The target is acyl-homoserine-lactone synthase from Phaeobacter.

Target sequence: MQHSIVSWETIHEHGQLWWLHMAMRKRLFVDEMHWDVPHTSDAEADQYDTPRTKYVISHVNGMPLAASRLNPTEGKFGIWSYMINDACKGMLDGIPSGLLDTPPQAANVWEATRFTVAPEVHPKERNSILADNAKALTCAARKLGATKLIALMSPAYVRWLSSIGLPTTKAGPTVTDGQGKRICVMEMSV

Starting minibinder: SIIKEIKEEFKDDETPDAKELKKFLKLVKKEFIKAYEDIKKAGKFDFEELKFKLLTLLLIFNNAKHKVLGEKPKSFDFSGTTEEEYEKIIKEIL

Backbone model:
Amino acid sequence: MQHSIVSWETIHEHGQLWWLHMAMRKRLFVDEMHWDVPHTSDAEADQYDTPRTKYVISHVNGMPLAASRLNPTEGKFGIWSYMINDACKGMLDGIPSGLLDTPPQAANVWEATRFTVAPEVHPKERNSILADNAKALTCAARKLGATKLIALMSPAYVRWLSSIGLPTTKAGPTVTDGQGKRICVMEMSV
Amino acid sequence: SIIKEIKEEFKDDETPDAKELKKFLKLVKKEFIKAYEDIKKAGKFDFEELKFKLLTLLLIFNNAKHKVLGEKPKSFDFSGTTEEEYEKIIKEIL
Repeated sequence: MQHSIVSWETIHEHGQLWWLHMAMRKRLFVDEMHWDVPHTSDAEADQYDTPRTKYVISHVNGMPLAASRLNPTEGKFGIWSYMINDACKGMLDGIPSGLLDTPPQAANVWEATRFTVAPEVHPKERNSILADNAKALTCAARKLGATKLIALMSPAYVRWLSSIGLPTTKAGPTVTDGQGKRICVMEMSV
Repeated sequence: SIIKEIKEEFKDDETPDAKELKKFLKLVKKEFIKAYEDIKKAGKFDFEELKFKLLTLLLIFNNAKHKVLGEKPKSFDFSGTTEEEYEKIIKEIL
């Protein structure tokens, strides 16, 4: 399995990977998980797909199997910064504001979102493929100058990341989202 | 089209947010033109691939407009849209 770092300036250099991963996001988050997020019949994108976004796409024979999305914690695009910071400002429905005391704004800290596995992957192989993408994500973050990643995820994922050799800790409290699910901000040194 | 709407709404706006939006939309349009030319050169014109890529970029354009305006992005429903309607939208982009 190969891993590619894709930016807006380099989409064309990666064949179909960026296009197909946007479709994979729709199939997973909208079709399977029924998230209320902006989409077409075939693709999902939200306000955190910005000119500064980097995509880590894990693929075999030009077909994406997993992906993740990296955004810097510095800067804005319009009124939006990054997901955790905007949630702490009360700007995101269904995500509580008590995620962190002081959301970071630093060149060495990046936010990871949209941890995606193709829903067509056999259920017993999904964790292995996600683990490979998570490891590729840390490599990509280092190349971007990050020393720390933050992400909003279930506490079970925090424990799971540590179990696969990516030491990860909670950076804030466990809270309940608008669907009754337990979430927290994790942090990982990279 | 949404490209024309964004250009008209922000044509005289020189704020940093409007400049960043216009720059981003140029990048997005450039990627569509490259994808369109690749589809044309493939020897067999795949309209479903073109539709997929067009709708993805229209979603991106719409999200960018709402980012600048501070509005929540919305889904697009293009069910029932004809090939002729898609060709019209493509000509407006090109």

All structures and binding outcomes here are computed predictions, not measurements.

Should the binder's Ala35→Trp variant bind worse than the starting design?

Prediction: Yes, far worse. Ala35, on helix 2, grazes the target's Trp19, whereas tryptophan only brushes its Gln16. The large ring may not fit here. The start remains the running best.

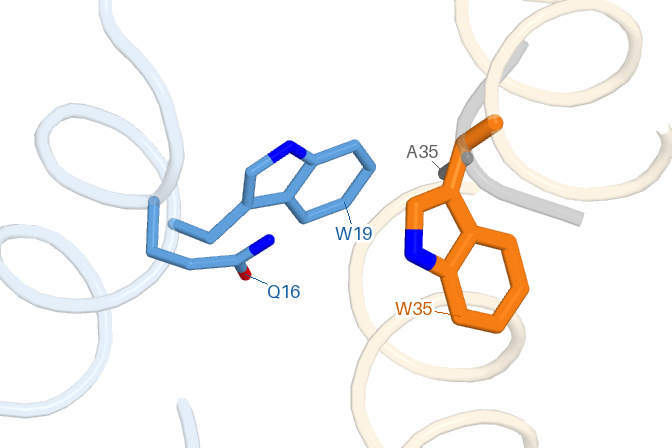
Ala35→Trp beside target Gln16 and Trp19, with the old side chain gray, the new one orange and target residues blue. Throughout, dashed lines are the polar contacts of just the one model drawn; the discussion ignores those that don't recur across predictions.

Is Glu31→Val likely to hurt the interaction?

Prediction: No, it should help. On helix 2, glutamate touches target Ile11 and hydrogen-bonds to the His12 backbone. Valine gives up that bond but nestles among target Trp8, Ile11 and Trp19, a patch that probably suits a compact nonpolar group. This variant becomes the running best.

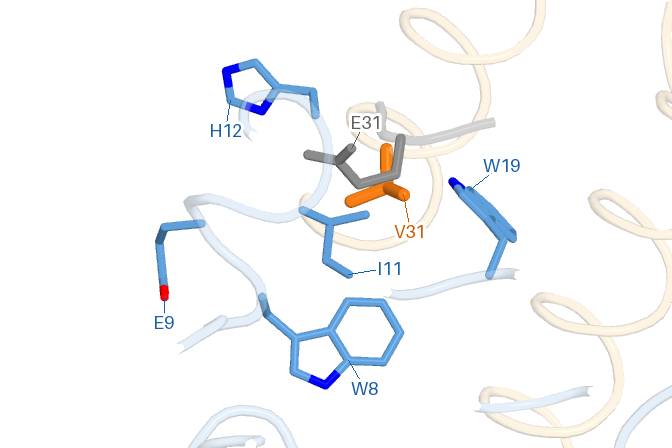
Glu31→Val with target Trp8, Ile11, His12 and Trp19.

Would Lys67→Ala make the design bind any differently?

Prediction: Yes, more strongly. Lysine, on helix 3, reaches target Gln47, Phe77 and Trp80. Of these, alanine keeps only Phe77, while the backbone hydrogen bond to target Ile79 survives. Binder Phe24 gains target Thr50, so a small residue may let the helices settle better. Ala67 is carried forward.

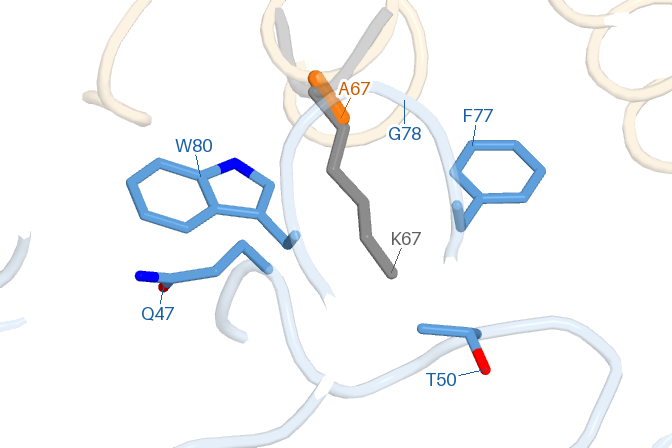
Lys67→Ala with target Gln47, Phe77 and Trp80.

If built, would a variant with Val68→Pro and Pro73→Leu beat the running best?

Prediction: Probably not; it would fall far short. Position 68 loses its light touch on target Phe77 and Gly78, and loop position 73 leaves target Pro38 and Gln47. Proline may distort helix 3, but either substitution could be responsible.

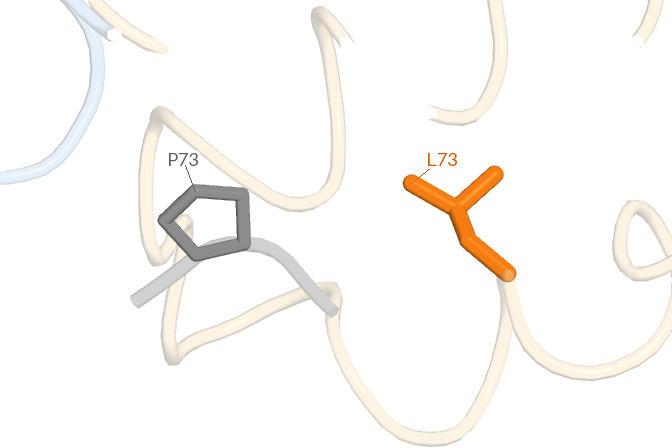
Pro73→Leu, with the old binder laid onto the new pose and no target residue near enough to draw.

Does Leu27→Ala make the binder stick better?

Prediction: No, binding stays roughly where it was. Leucine, on helix 2, rests against target Trp8 and Glu9, while alanine makes no lasting contact. Those contacts seem dispensable, though the running best keeps Leu27.

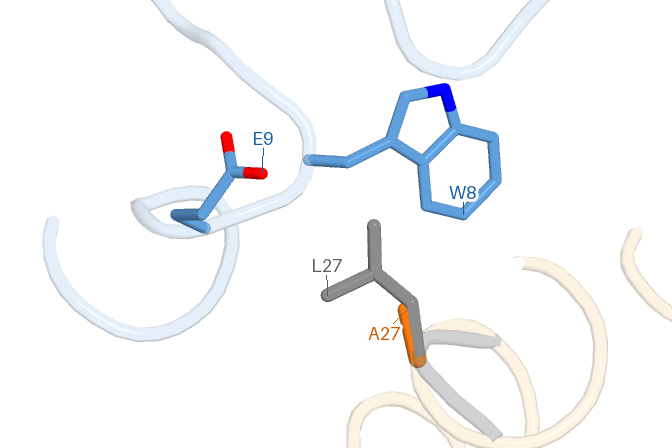
Leu27→Ala with target Trp8 and Glu9.

How would you describe the impact of Glu20→Arg on binding?

Prediction: Negligible, most likely. Glutamate, on helix 2, lies against target Phe77, and arginine only skims Lys76 and Phe77. The sign of the charge appears to matter little.

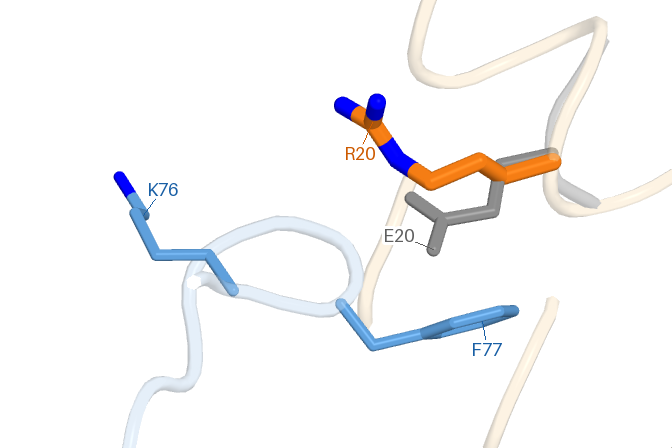
Glu20→Arg with target Lys76 and Phe77.

Should the Glu20→Ile variant bind worse than the running best?

Prediction: No, about the same. Isoleucine meets target Phe77 as glutamate does, so a greasier side chain offers no apparent advantage. Glu20 stays.

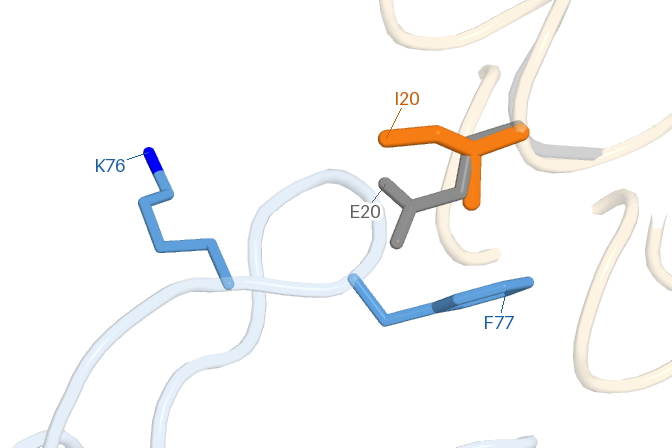
Glu20→Ile with target Lys76 and Phe77.

Are Val28→Met and Lys34→Tyr together likely to hurt the interaction?

Prediction: No, it probably stays the same. Both helix 2 positions keep their partners, 28 with target Trp8 and 34 with target His12. The larger side chains seem tolerated, but neither is kept.

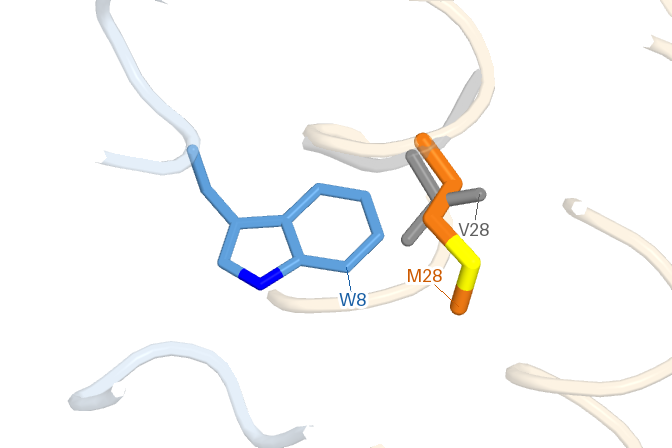
Val28→Met with target Trp8.

Would Leu55→Glu with Phe76→Leu leave the design binding any differently?

Prediction: Yes, more strongly. In the running best, loop residue Phe76 only brushes target His39 and Thr40, whereas Leu76 makes a backbone hydrogen bond with His39. Binder Lys34 also gains a hydrogen bond to target His12. On helix 3, Glu55 gives up leucine's contact with target Thr40 and sits near the like-charged Asp42, which looks unfavorable. A better-seated loop may outweigh that, but neither substitution is tested alone. Both are carried forward.

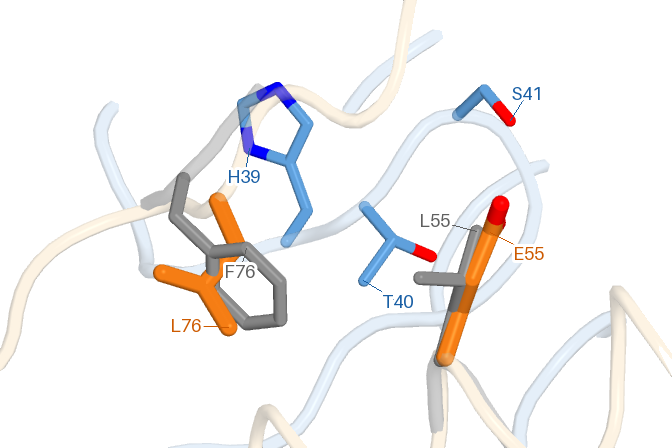
Phe76→Leu and Leu55→Glu with target His39, Thr40 and Ser41.

Would a variant built with Glu49→Leu and Ala67→Tyr beat the running best?

Prediction: Probably not; it would fall short. Position 49 hardly reaches target Gln16 either way. Tyr67 engages target Asp46, Gln47 and Trp80, but gives up Phe77 and the backbone bond to Ile79. Binder Glu20, Leu21 and Phe24 also lose contacts, so the ring may shift the binder, though the pairing leaves the cause open.

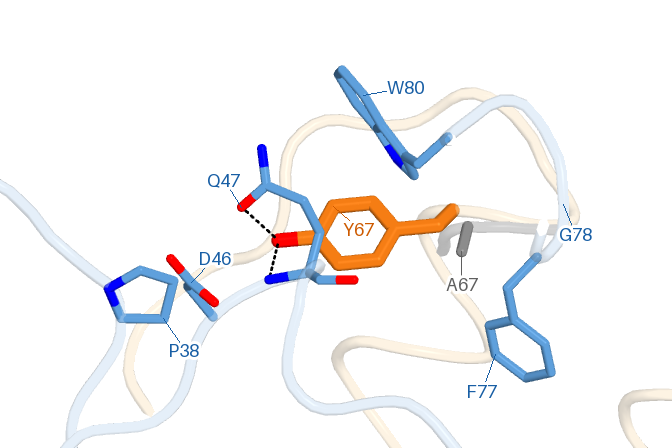
Ala67→Tyr with target Asp46, Gln47, Phe77 and Trp80.

Do Leu59→His and Ala67→Leu make the binder stick better?

Prediction: No, they make binding worse. His59, on helix 3, keeps leucine's contacts with target Pro38, His39, Thr40 and Ala45, adding a hydrogen bond to the Ala45 backbone. Leu67 reaches target Trp80 but, like tyrosine, loses the Ile79 bond. Bulk at 67 is a plausible cause, although histidine may contribute.

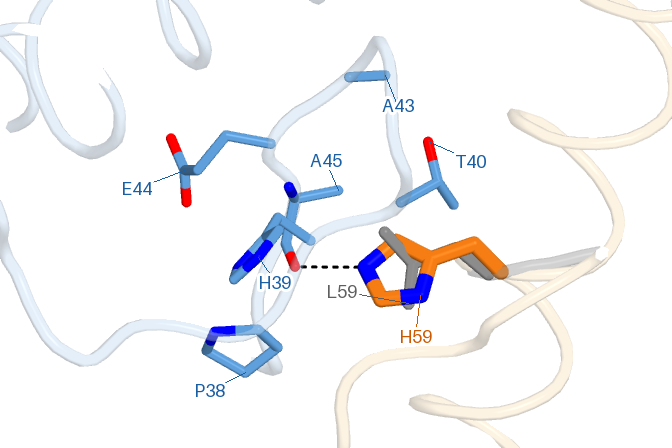
Leu59→His with target Pro38, His39, Thr40 and Ala45.

What impact would Lys53→Leu with Leu59→Trp have on binding?

Prediction: Strongly negative, most likely. Position 53, on helix 3, stays against target Trp19 but loses its hydrogen bond to Gln16. Trp59 touches the same target loop residues as leucine and may crowd them. The lost bond and the added bulk cannot be separated here.

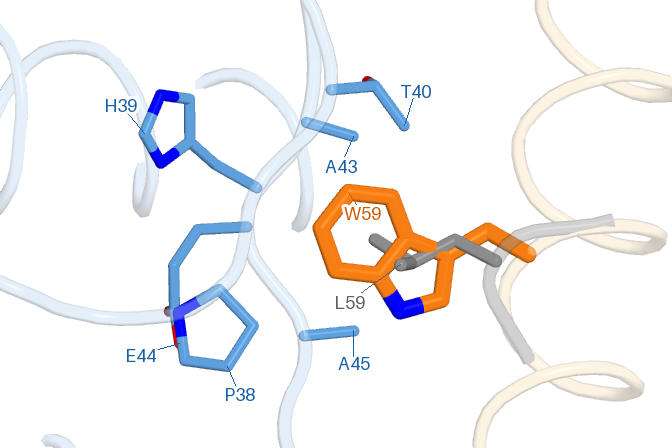
Leu59→Trp with target Pro38, His39, Thr40 and Ala45.

Should the Leu59→Pro variant bind worse than the running best?

Prediction: No, about the same. Of leucine's partners, proline retains only target Thr40, and binder Ser75 loses a hydrogen bond to target His39. The contacts do not explain why this is tolerated, especially within a helix. Leu59 stays.

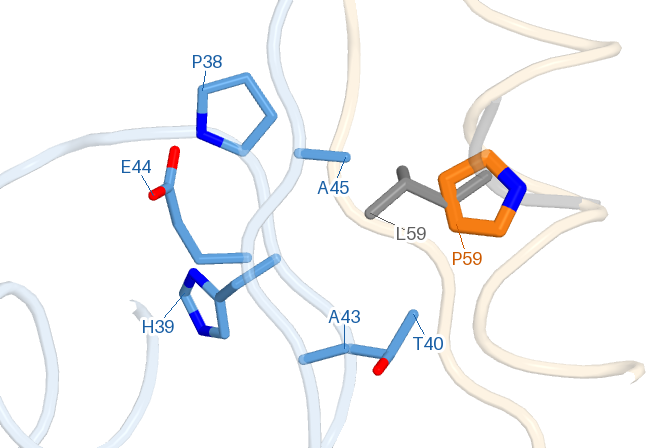
Leu59→Pro with target Pro38, His39, Thr40 and Ala45.

Is Ile33→Phe likely to hurt the interaction?

Prediction: No, it probably stays the same. Neither side chain holds a contact with the target, which suggests that this helix 2 position lies outside the interface.

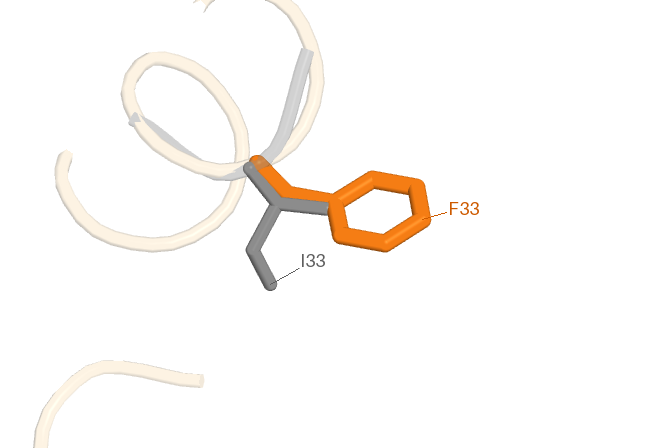
Ile33→Phe, with no target residue near enough to draw.

Would Lys34→Arg make the design bind any differently?

Prediction: No, essentially no differently. Both long, positive side chains lie against target His12 and hydrogen-bond to it, so they appear interchangeable.

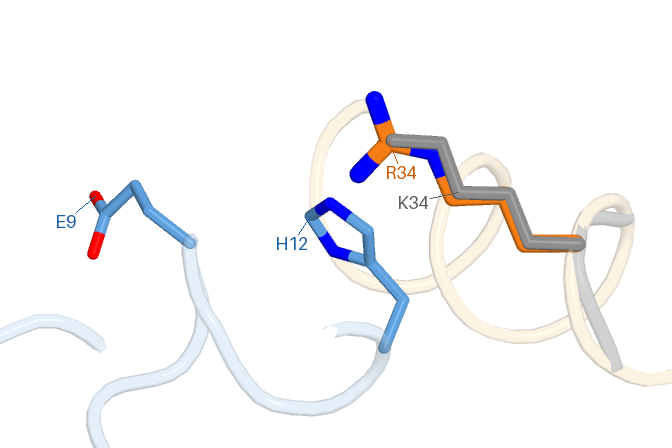
Lys34→Arg with target Glu9 and His12.

If built, would a variant with Val31→Tyr and Gly70→Ile beat the running best?

Prediction: Probably not; it would fall far short. Tyr31 hydrogen-bonds to target His12 and the backbone of Trp8 and Glu9, but abandons valine's contacts with Ile11 and Trp19. In the binder's loop, Ile70 leans on target Ile79, which glycine only grazes. Poorer nonpolar packing at 31 or the loss of glycine's flexibility could outweigh the new contacts.

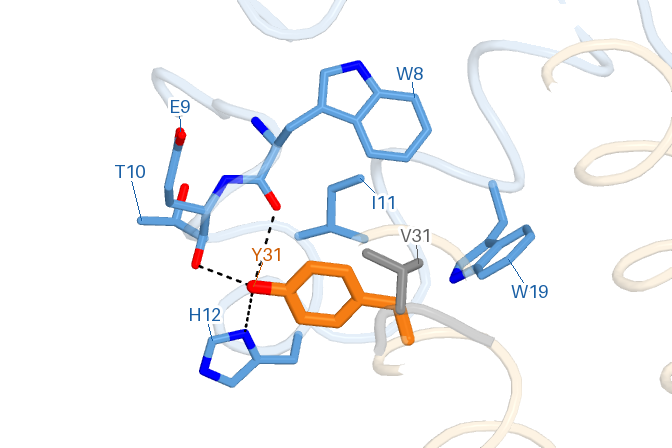
Val31→Tyr with target Trp8, Glu9, Ile11, His12 and Trp19.

Do Asp17→Lys and Lys72→Ile make the binder stick better?

Prediction: No, binding stays roughly where it was. Lys17, on helix 2, meets target Gly78 more fully than aspartate does. Loop position 72 trades a salt bridge with target Asp93 for contact with Trp80. Gains and losses may cancel, and neither substitution is kept.

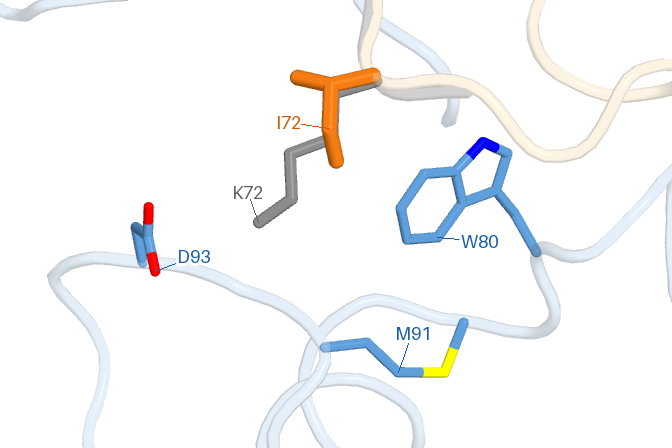
Lys72→Ile with target Trp80, Met91 and Asp93.

The best design overall carries Glu31→Val, Leu55→Glu, Lys67→Ala and Phe76→Leu. It is predicted to bind far better than the start, with a confidently modelled interface.

Final sequence: SIIKEIKEEFKDDETPDAKELKKFLKLVKKVFIKAYEDIKKAGKFDFEELKFKLETLLLIFNNAKHAVLGEKPKSLDFSGTTEEEYEKIIKEIL

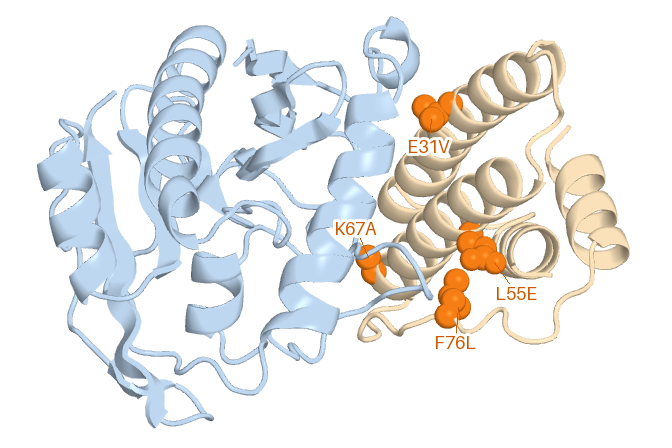
The final complex, with the target pale blue, the binder pale orange and side chains that differ from the start as orange spheres.

What, then, does this target want from a binder? The predictions favor nonpolar cover for its Trp8, Ile11 and Trp19, supplied by binder Phe24, Val28, Val31, Phe52, Leu57 and Ile60. Compact valine is preferred to glutamate at 31, and alanine to tryptophan at 35. They also favor alanine at 67, close against target Phe77 with its backbone bonded to Ile79.

Along the target loop from Pro38 to Gln47, the favored design places Leu59 and Pro73 against the surface and makes hydrogen bonds through Asn63, Ser75 and the Leu76 backbone. Leu76 and Glu55 are supported only as a pair. Binder positions 20, 27, 33 and 34 tolerate the substitutions tried.

The predictions argue against bulk at 35 and 67. Less certainly, because these come paired with other substitutions, they disfavor large rings at 31 and 59, proline at 68, and replacing Lys53, Gly70 or Pro73. A side chain that makes extra contacts is not necessarily favored, particularly when it displaces those already in place.